User: How does this antibody Fv sit on its target, an archaeal HicA family toxin from a type II toxin-antitoxin system?

Target: MMSNTVKLRPLPRRKVIRVLEKNGFKQVRSGKHITFKKIDTTGKVLTTWVPHHKEVTIFVIGYIAKQTGKTRDEFYRV

Starting design: VH: QVQLVQSGAEVKKPGASVKVSCETSGYTFTDYTMSWVRQAPGHGLEWMGWIYAELGRTNYAQKLQGRVTMTTDTSTSTAYMELRSLRSDDTAVYYCARFLSVERSFDYWGQGTLVTVSS VL: DIQMTQSPSSVSASVGDRVTITCRASQGISDDLAWFQHKPGKAPKLLIYAASNLYSGVPSRFSGSGSGTDFTLTISSLQPEDFATYYCQQTRSAPLTFGQGTRLEIK

In silico complex, binder last:
Amino acid sequence: MMSNTVKLRPLPRRKVIRVLEKNGFKQVRSGKHITFKKIDTTGKVLTTWVPHHKEVTIFVIGYIAKQTGKTRDEFYRV
Amino acid sequence: QVQLVQSGAEVKKPGASVKVSCETSGYTFTDYTMSWVRQAPGHGLEWMGWIYAELGRTNYAQKLQGRVTMTTDTSTSTAYMELRSLRSDDTAVYYCARFLSVERSFDYWGQGTLVTVSS
Amino acid sequence: DIQMTQSPSSVSASVGDRVTITCRASQGISDDLAWFQHKPGKAPKLLIYAASNLYSGVPSRFSGSGSGTDFTLTISSLQPEDFATYYCQQTRSAPLTFGQGTRLEIK
């Protein structure tokens, strides 16, 4: 691996949402949190929640990555 | 306490359409996809496809493409399966079944709806 | 599409017998395999999920094993209520195909 380690920091909500959408997640409703879901071809439903705050903390990004089966790195890429 | 209750048996002529309902209770309808499975007399189980209510997404078995439409009504937690251009080999018991995402299996099934297609 | 082939197509057995039913996938499905019991006039009943996990409320005489392409359902000591048709189903890839079924009959 020749690249640097990803530097963790809070991200704009807009960027977190963009990553989710690029990975096939769709917003289904907006209540206490913004709910996103992805359905695979077999009918498996993956769900995650994005808070309404303009910035999403490092802690919450980690939780979203776990719920979606993604790595933290995927959220920090340009 | 989870229940899937299907509409009653139907008799149809070739070329007609049928729409089977599956009313659910005891769980959050929008957390799961609903699949439809059928069994013709003397045959095994055949997966027909699934629908996801909240996004209106579907995935149909290729052999049924163009003849099947699955819909939902989230206000009544009800799934529907419509099969058009019926043929005699569509005579079957039709089931709705809930798909568990983690277990990747069907835990709750409707009681079945017999659809008979005859002249 | 992934084809699921069950063997045997039918089996005659007595109460108390041990019965083994096999299921083969046409390509690897990891452990994404379920077993169902189906009786006439009733909905299919889930027995085993993820190849080897006993579904809640299913008697412990039922067990499943295998991964990849070869899977087995075992009933260690048949009871009168176990006479039914048994299906495997792969849940790895749509279409979610079933085996053709194995009919378990009273000898």

Advisor: Every structure and binding outcome here is a computed prediction, not an assay result. With each chain numbered sequentially, the heavy loops cover target strand residues from Lys26 to Val45. Heavy Trp50 lies against target Ile39 and the Thr41 to Gly43 turn, which light CDR3 also touches.

User: What does heavy L55F + light T91S + light S93D do?

Advisor: Heavy Leu55 rests on target Lys26 and Val28, while both light residues graze Thr42. Predicted binding is about the same, so the starting design remains the reference. Phe55 adds target Ile39, but losses elsewhere, including heavy Glu54's salt bridge to target Arg29, may offset that.

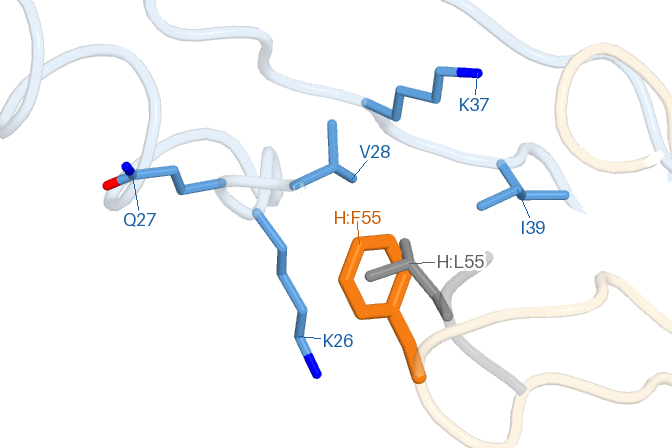
Heavy L55F, old side chain gray and new orange, with target residues including Lys26, Val28 and Ile39 in blue. Only one of the repeated predictions is pictured each time, with dashes for its possible hydrogen bonds; the discussion ignores those that don't recur across predictions.

User: And heavy D31V + heavy Y52Q + light L96Y?

Advisor: Heavy Asp31 and Tyr52 both bond to target Lys37, Tyr52 also covers Ile39 and Val45, and light Leu96 meets target Thr42. Predicted binding is far weaker. The candidate cannot be placed reliably, so the cause is unclear.

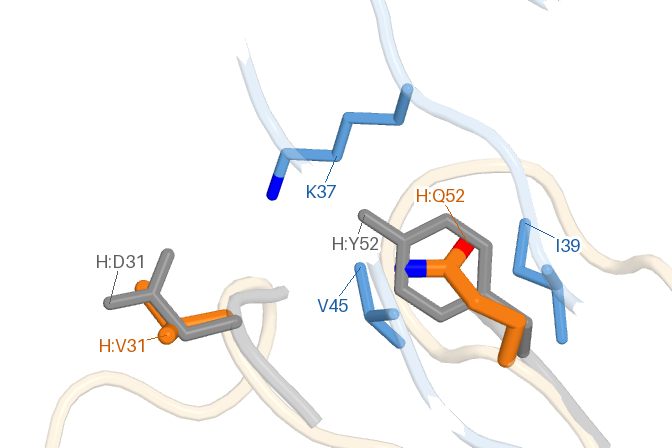
Heavy D31V + Y52Q, overlaid on the reference pose, near target Lys37, Ile39 and Val45.

User: What about heavy T30R?

Advisor: Thr30, in CDR1, hydrogen-bonds through its backbone to target Lys37. Predicted binding is stronger, and this candidate becomes the reference. Arg30 lies against target Arg29 despite their like charges. Heavy Asp31 gains a salt bridge to that arginine, and heavy Glu54 and Leu55 settle against target Lys37, which plausibly outweighs the repulsion.

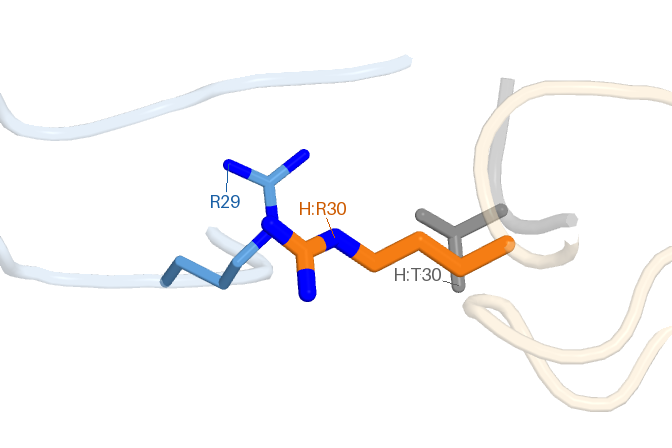
Heavy T30R beside target Arg29.

User: Light T91S alone?

Advisor: Thr91 only brushes target Thr42. Predicted binding is essentially unchanged, and the reference stays. Serine is equally peripheral, suggesting the lost methyl matters little.

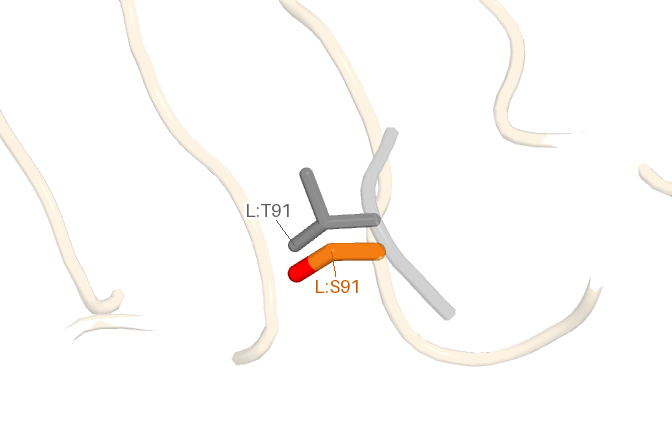
Light T91S, with no target residue near enough to draw.

User: How about heavy Y52F + G56D + T58S?

Advisor: In CDR2, Tyr52 hydrogen-bonds to target Lys37, while Gly56 and Thr58 have no lasting target contact. Predicted binding is stronger, so these mutations join Arg30 in the reference. Phe52 loses the bond but still covers target Lys37, Ile39 and Val45, and the other two remain off the interface. The hydroxyl seems dispensable, though the contacts do not explain the gain or assign it to one mutation.

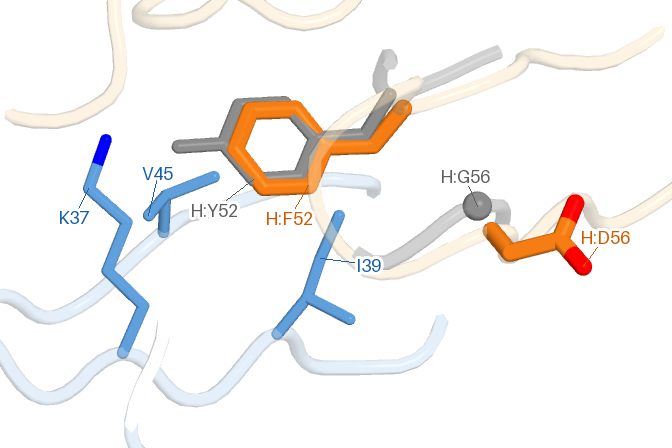
Heavy Y52F + G56D with target Lys37, Ile39 and Val45.

User: Heavy L55I + F99H + S101T?

Advisor: Leu55 now spans target Lys26, Val28 and Lys37 to Ile39. In CDR3, Phe99 covers target Gly43 and Lys44, and Ser101 hydrogen-bonds to Lys44 and Val45. This candidate's predicted binding is weaker. Ile55 and Thr101 merely skim the target, and His99 keeps only Gly43. Branching near the backbone may fit poorly, but the effects are inseparable.

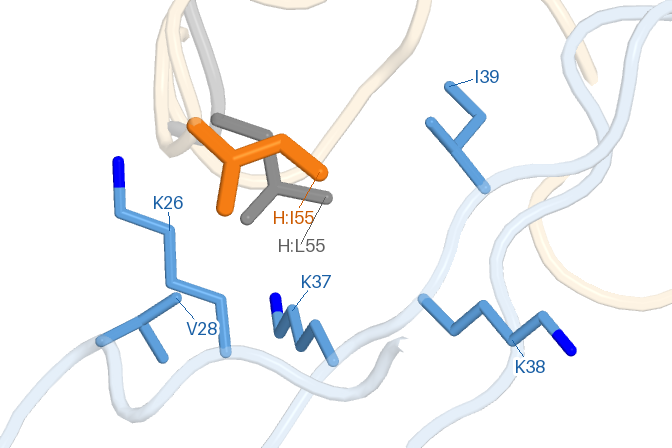
Heavy L55I near target Lys26, Val28 and Ile39.

User: What happens with heavy T33I?

Advisor: Thr33 touches target Gly43 and hydrogen-bonds to its backbone. Predicted binding becomes far weaker. Isoleucine reaches target Ile39 but cannot make that bond, and heavy Asp31 loses its bridge to target Lys37. New contacts elsewhere apparently cannot compensate.

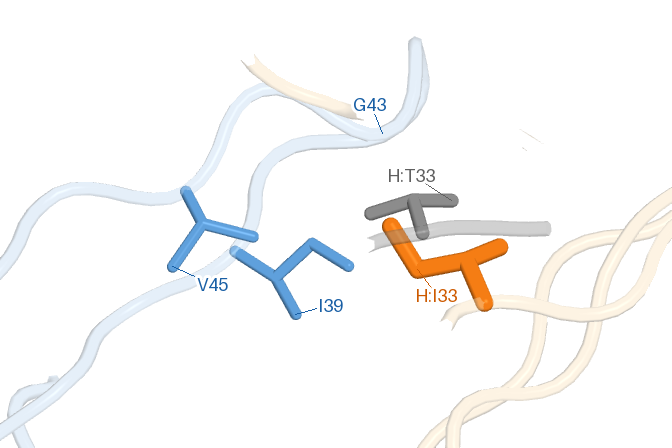
Heavy T33I with target Ile39, Gly43 and Val45.

User: And heavy D31E + heavy S101P + light S93G?

Advisor: Heavy Asp31 bridges target Arg29 and Lys37, heavy Ser101 holds Lys44 and Val45, and light Ser93 grazes Thr42. Weaker binding is predicted. The longer Glu31 loses both bridges, Pro101 keeps only the backbone bond to target Lys44, and Gly93 stays marginal. Either heavy mutation could be responsible.

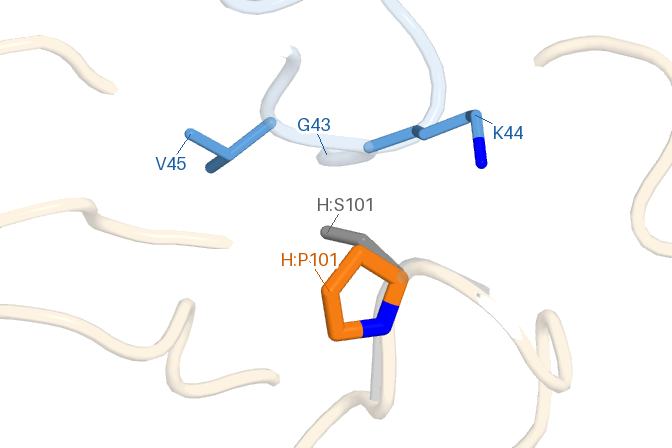
Heavy S101P beside target Gly43, Lys44 and Val45.

User: Heavy L55D + heavy F99I + light A94P?

Advisor: Heavy Leu55 covers the target strands, heavy Phe99 meets Gly43 and Lys44, and light Ala94 touches Thr41. Predicted binding is far weaker, with no dependable placement. A charge replacing leucine near target Val28 and Ile39 is one possible cause.

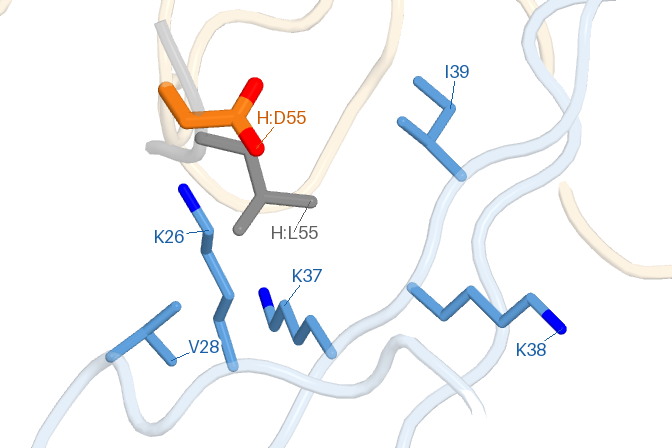
Heavy L55D, overlaid on the reference pose, near target Lys26, Val28 and Ile39.

User: What does heavy S101Y do?

Advisor: Ser101 nestles against target Lys44 and bonds to the Val45 backbone. Binding is predicted to be far weaker. Tyrosine touches target Lys44 and Leu46 without serine's hydrogen bonds, and heavy Arg104 loses target Asp40 and Thr42. The bulky ring probably displaces the loop.

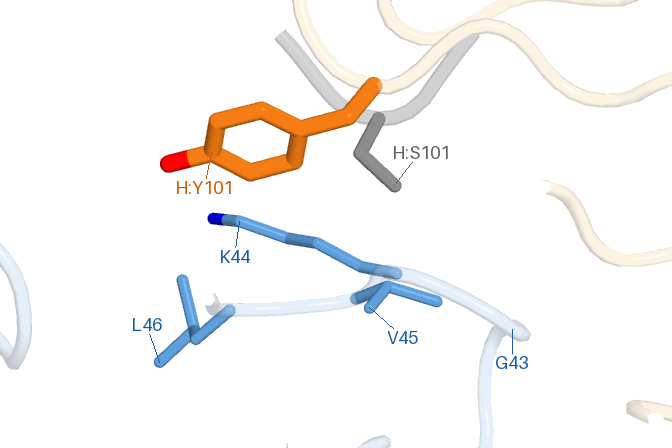
Heavy S101Y with target Gly43 through Leu46.

User: Heavy F99S?

Advisor: Phe99 lies over target Gly43 and Lys44. Predicted binding is weaker. Serine makes no lasting contact, and heavy Thr33 and Ser101 lose contacts too, so the ring may also brace its neighbours.

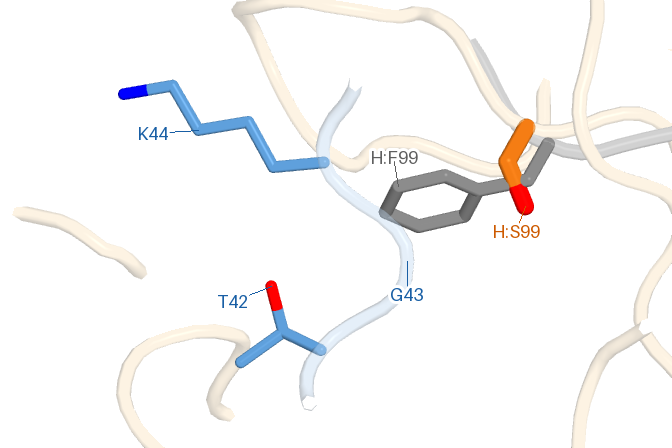
Heavy F99S near target Thr42, Gly43 and Lys44.

User: How about heavy S101E?

Advisor: Ser101 contacts target Val45 and the positively charged Lys44. Far weaker binding is predicted. Glutamate touches Val45 but forms no salt bridge, and is probably too long to reproduce serine's hydrogen bonds.

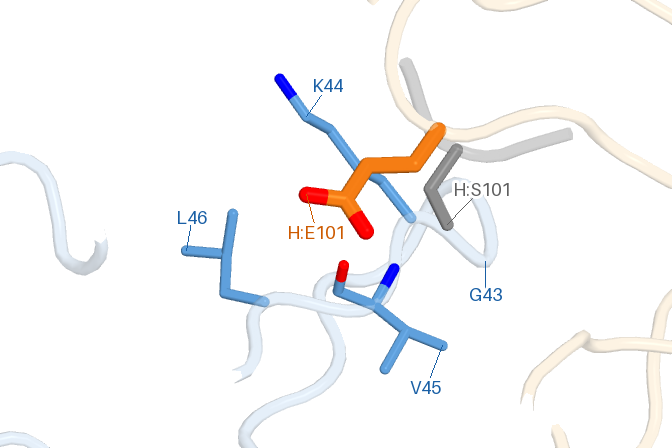
Heavy S101E with target Gly43 through Leu46.

User: And heavy S101A?

Advisor: Ser101 offers its hydroxyl to the target's Val45 backbone. With alanine, predicted binding is weaker. It keeps only a nonpolar touch on target Lys44. The drop is smaller than with tyrosine or glutamate, suggesting that both the hydroxyl and small size matter.

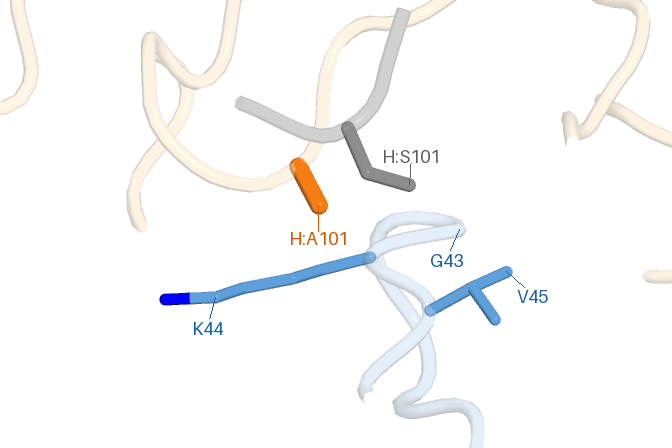
Heavy S101A beside target Gly43, Lys44 and Val45.

User: Heavy R30E + T33S + L55F?

Advisor: Arg30 leans on target Arg29, Thr33 bonds to Gly43, and Leu55 covers the strands. Predicted binding comes out weaker. Ser33 and Phe55 keep their positions' contacts, while Glu30 bonds through its backbone to target Lys37 without pairing with Arg29. Heavy Phe52, heavy Ser101 and light Ala94 each lose a contact, so the cost may be distributed.

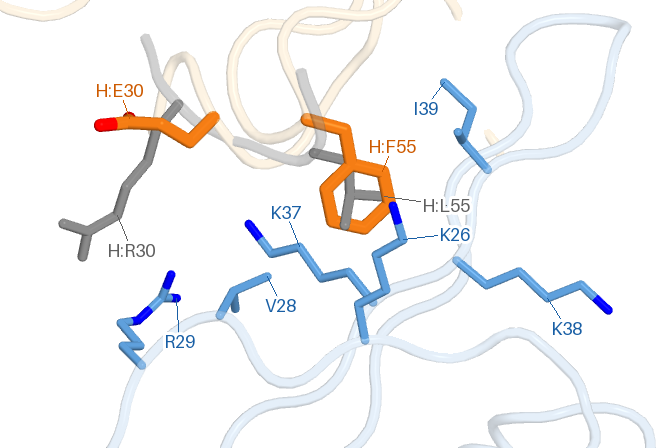
Heavy L55F + R30E near target Val28, Arg29 and Lys37.

User: What about heavy S101A + heavy R104Y + light A94W?

Advisor: Heavy Ser101 holds target Lys44 and Val45, heavy Arg104 bridges Asp40 and bonds to Thr42, and light Ala94 meets Thr41. Predicted binding is far weaker. No trustworthy pose emerges. Since S101A alone costs less, the lost charge or added bulk probably contributes.

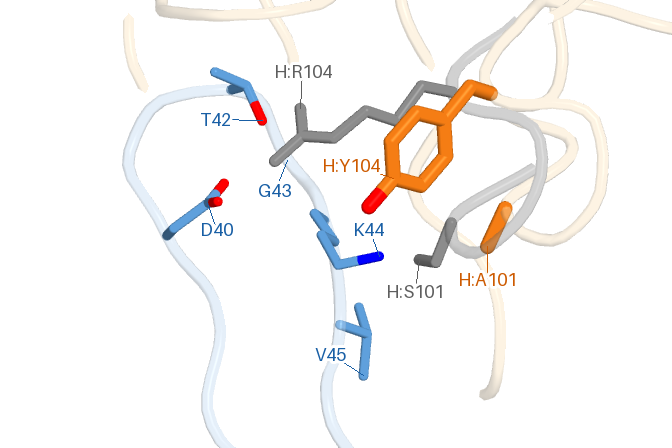
Heavy R104Y + S101A, overlaid on the reference pose, near target Asp40, Thr42 and Lys44.

User: Heavy F52E?

Advisor: Phe52 covers target Lys37, Ile39 and Val45. This mutation makes predicted binding far weaker, leaving the pose uncertain. A carboxylate likely suits this largely nonpolar patch poorly, despite the lysine.

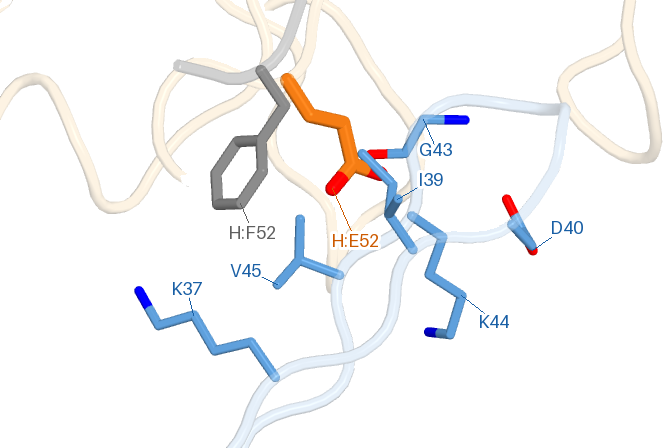
Heavy F52E, overlaid on the reference pose, near target Lys37, Ile39 and Val45.

User: And heavy L55F alone?

Advisor: Leu55 touches target Lys26, Val28 and Lys37 to Ile39. Predicted binding is weaker. Phenylalanine loses target Lys38, and heavy Arg30, Phe52 and Glu54 lose close contacts. The ring may crowd this arrangement; its earlier neutral showing involves a different reference and accompanying mutations.

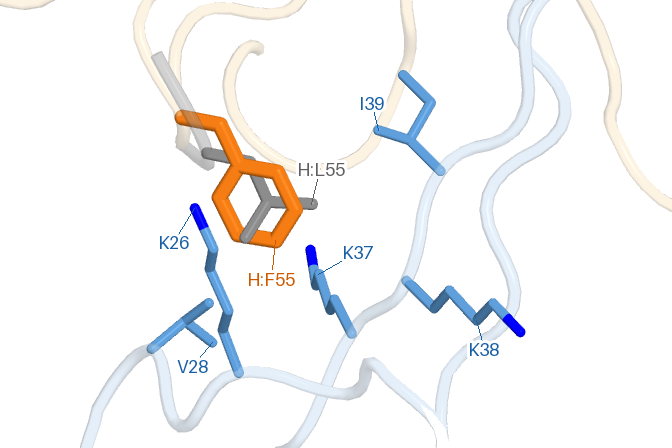
Heavy L55F with target Lys26, Val28 and Lys37 through Ile39.

User: Which design is best overall?

Advisor: The one carrying heavy T30R + Y52F + G56D + T58S. Its predicted binding is far stronger than the starting design's, with moderate confidence in the modelled interface.

Final design: VH: QVQLVQSGAEVKKPGASVKVSCETSGYTFRDYTMSWVRQAPGHGLEWMGWIFAELDRSNYAQKLQGRVTMTTDTSTSTAYMELRSLRSDDTAVYYCARFLSVERSFDYWGQGTLVTVSS VL: DIQMTQSPSSVSASVGDRVTITCRASQGISDDLAWFQHKPGKAPKLLIYAASNLYSGVPSRFSGSGSGTDFTLTISSLQPEDFATYYCQQTRSAPLTFGQGTRLEIK

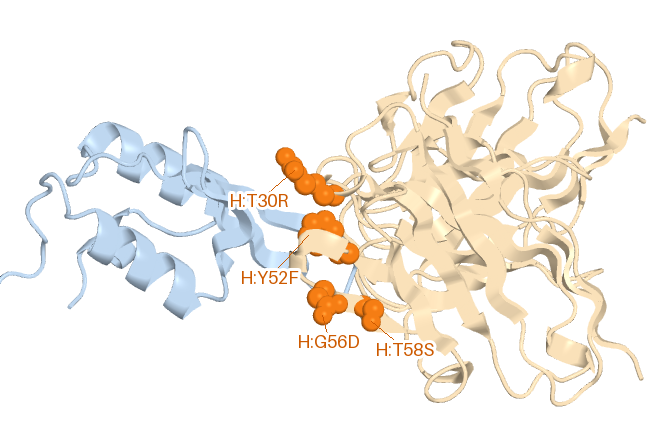
The final complex, target pale blue and binder pale orange, with mutated side chains as orange spheres.

User: What does this target want from a binder?

Advisor: On the heavy chain, the predictions favor aromatic Trp50 and Phe52 with Leu55 around target Ile39, and Phe99 over Gly43 and Lys44. Acidic heavy Asp31 and Glu54 pair with target Arg29 and Lys37, apparently helped by heavy Arg30. Small hydroxyl side chains at heavy 33 and 101 bond to the target backbone, while heavy Arg104 meets target Asp40. Light Ala94 and Leu96 touch the turn.

They disfavor acids at heavy 52 or 101, even with lysines nearby, along with bulk at 101, isoleucine at 33, phenylalanine at 55 and removing the ring at 99.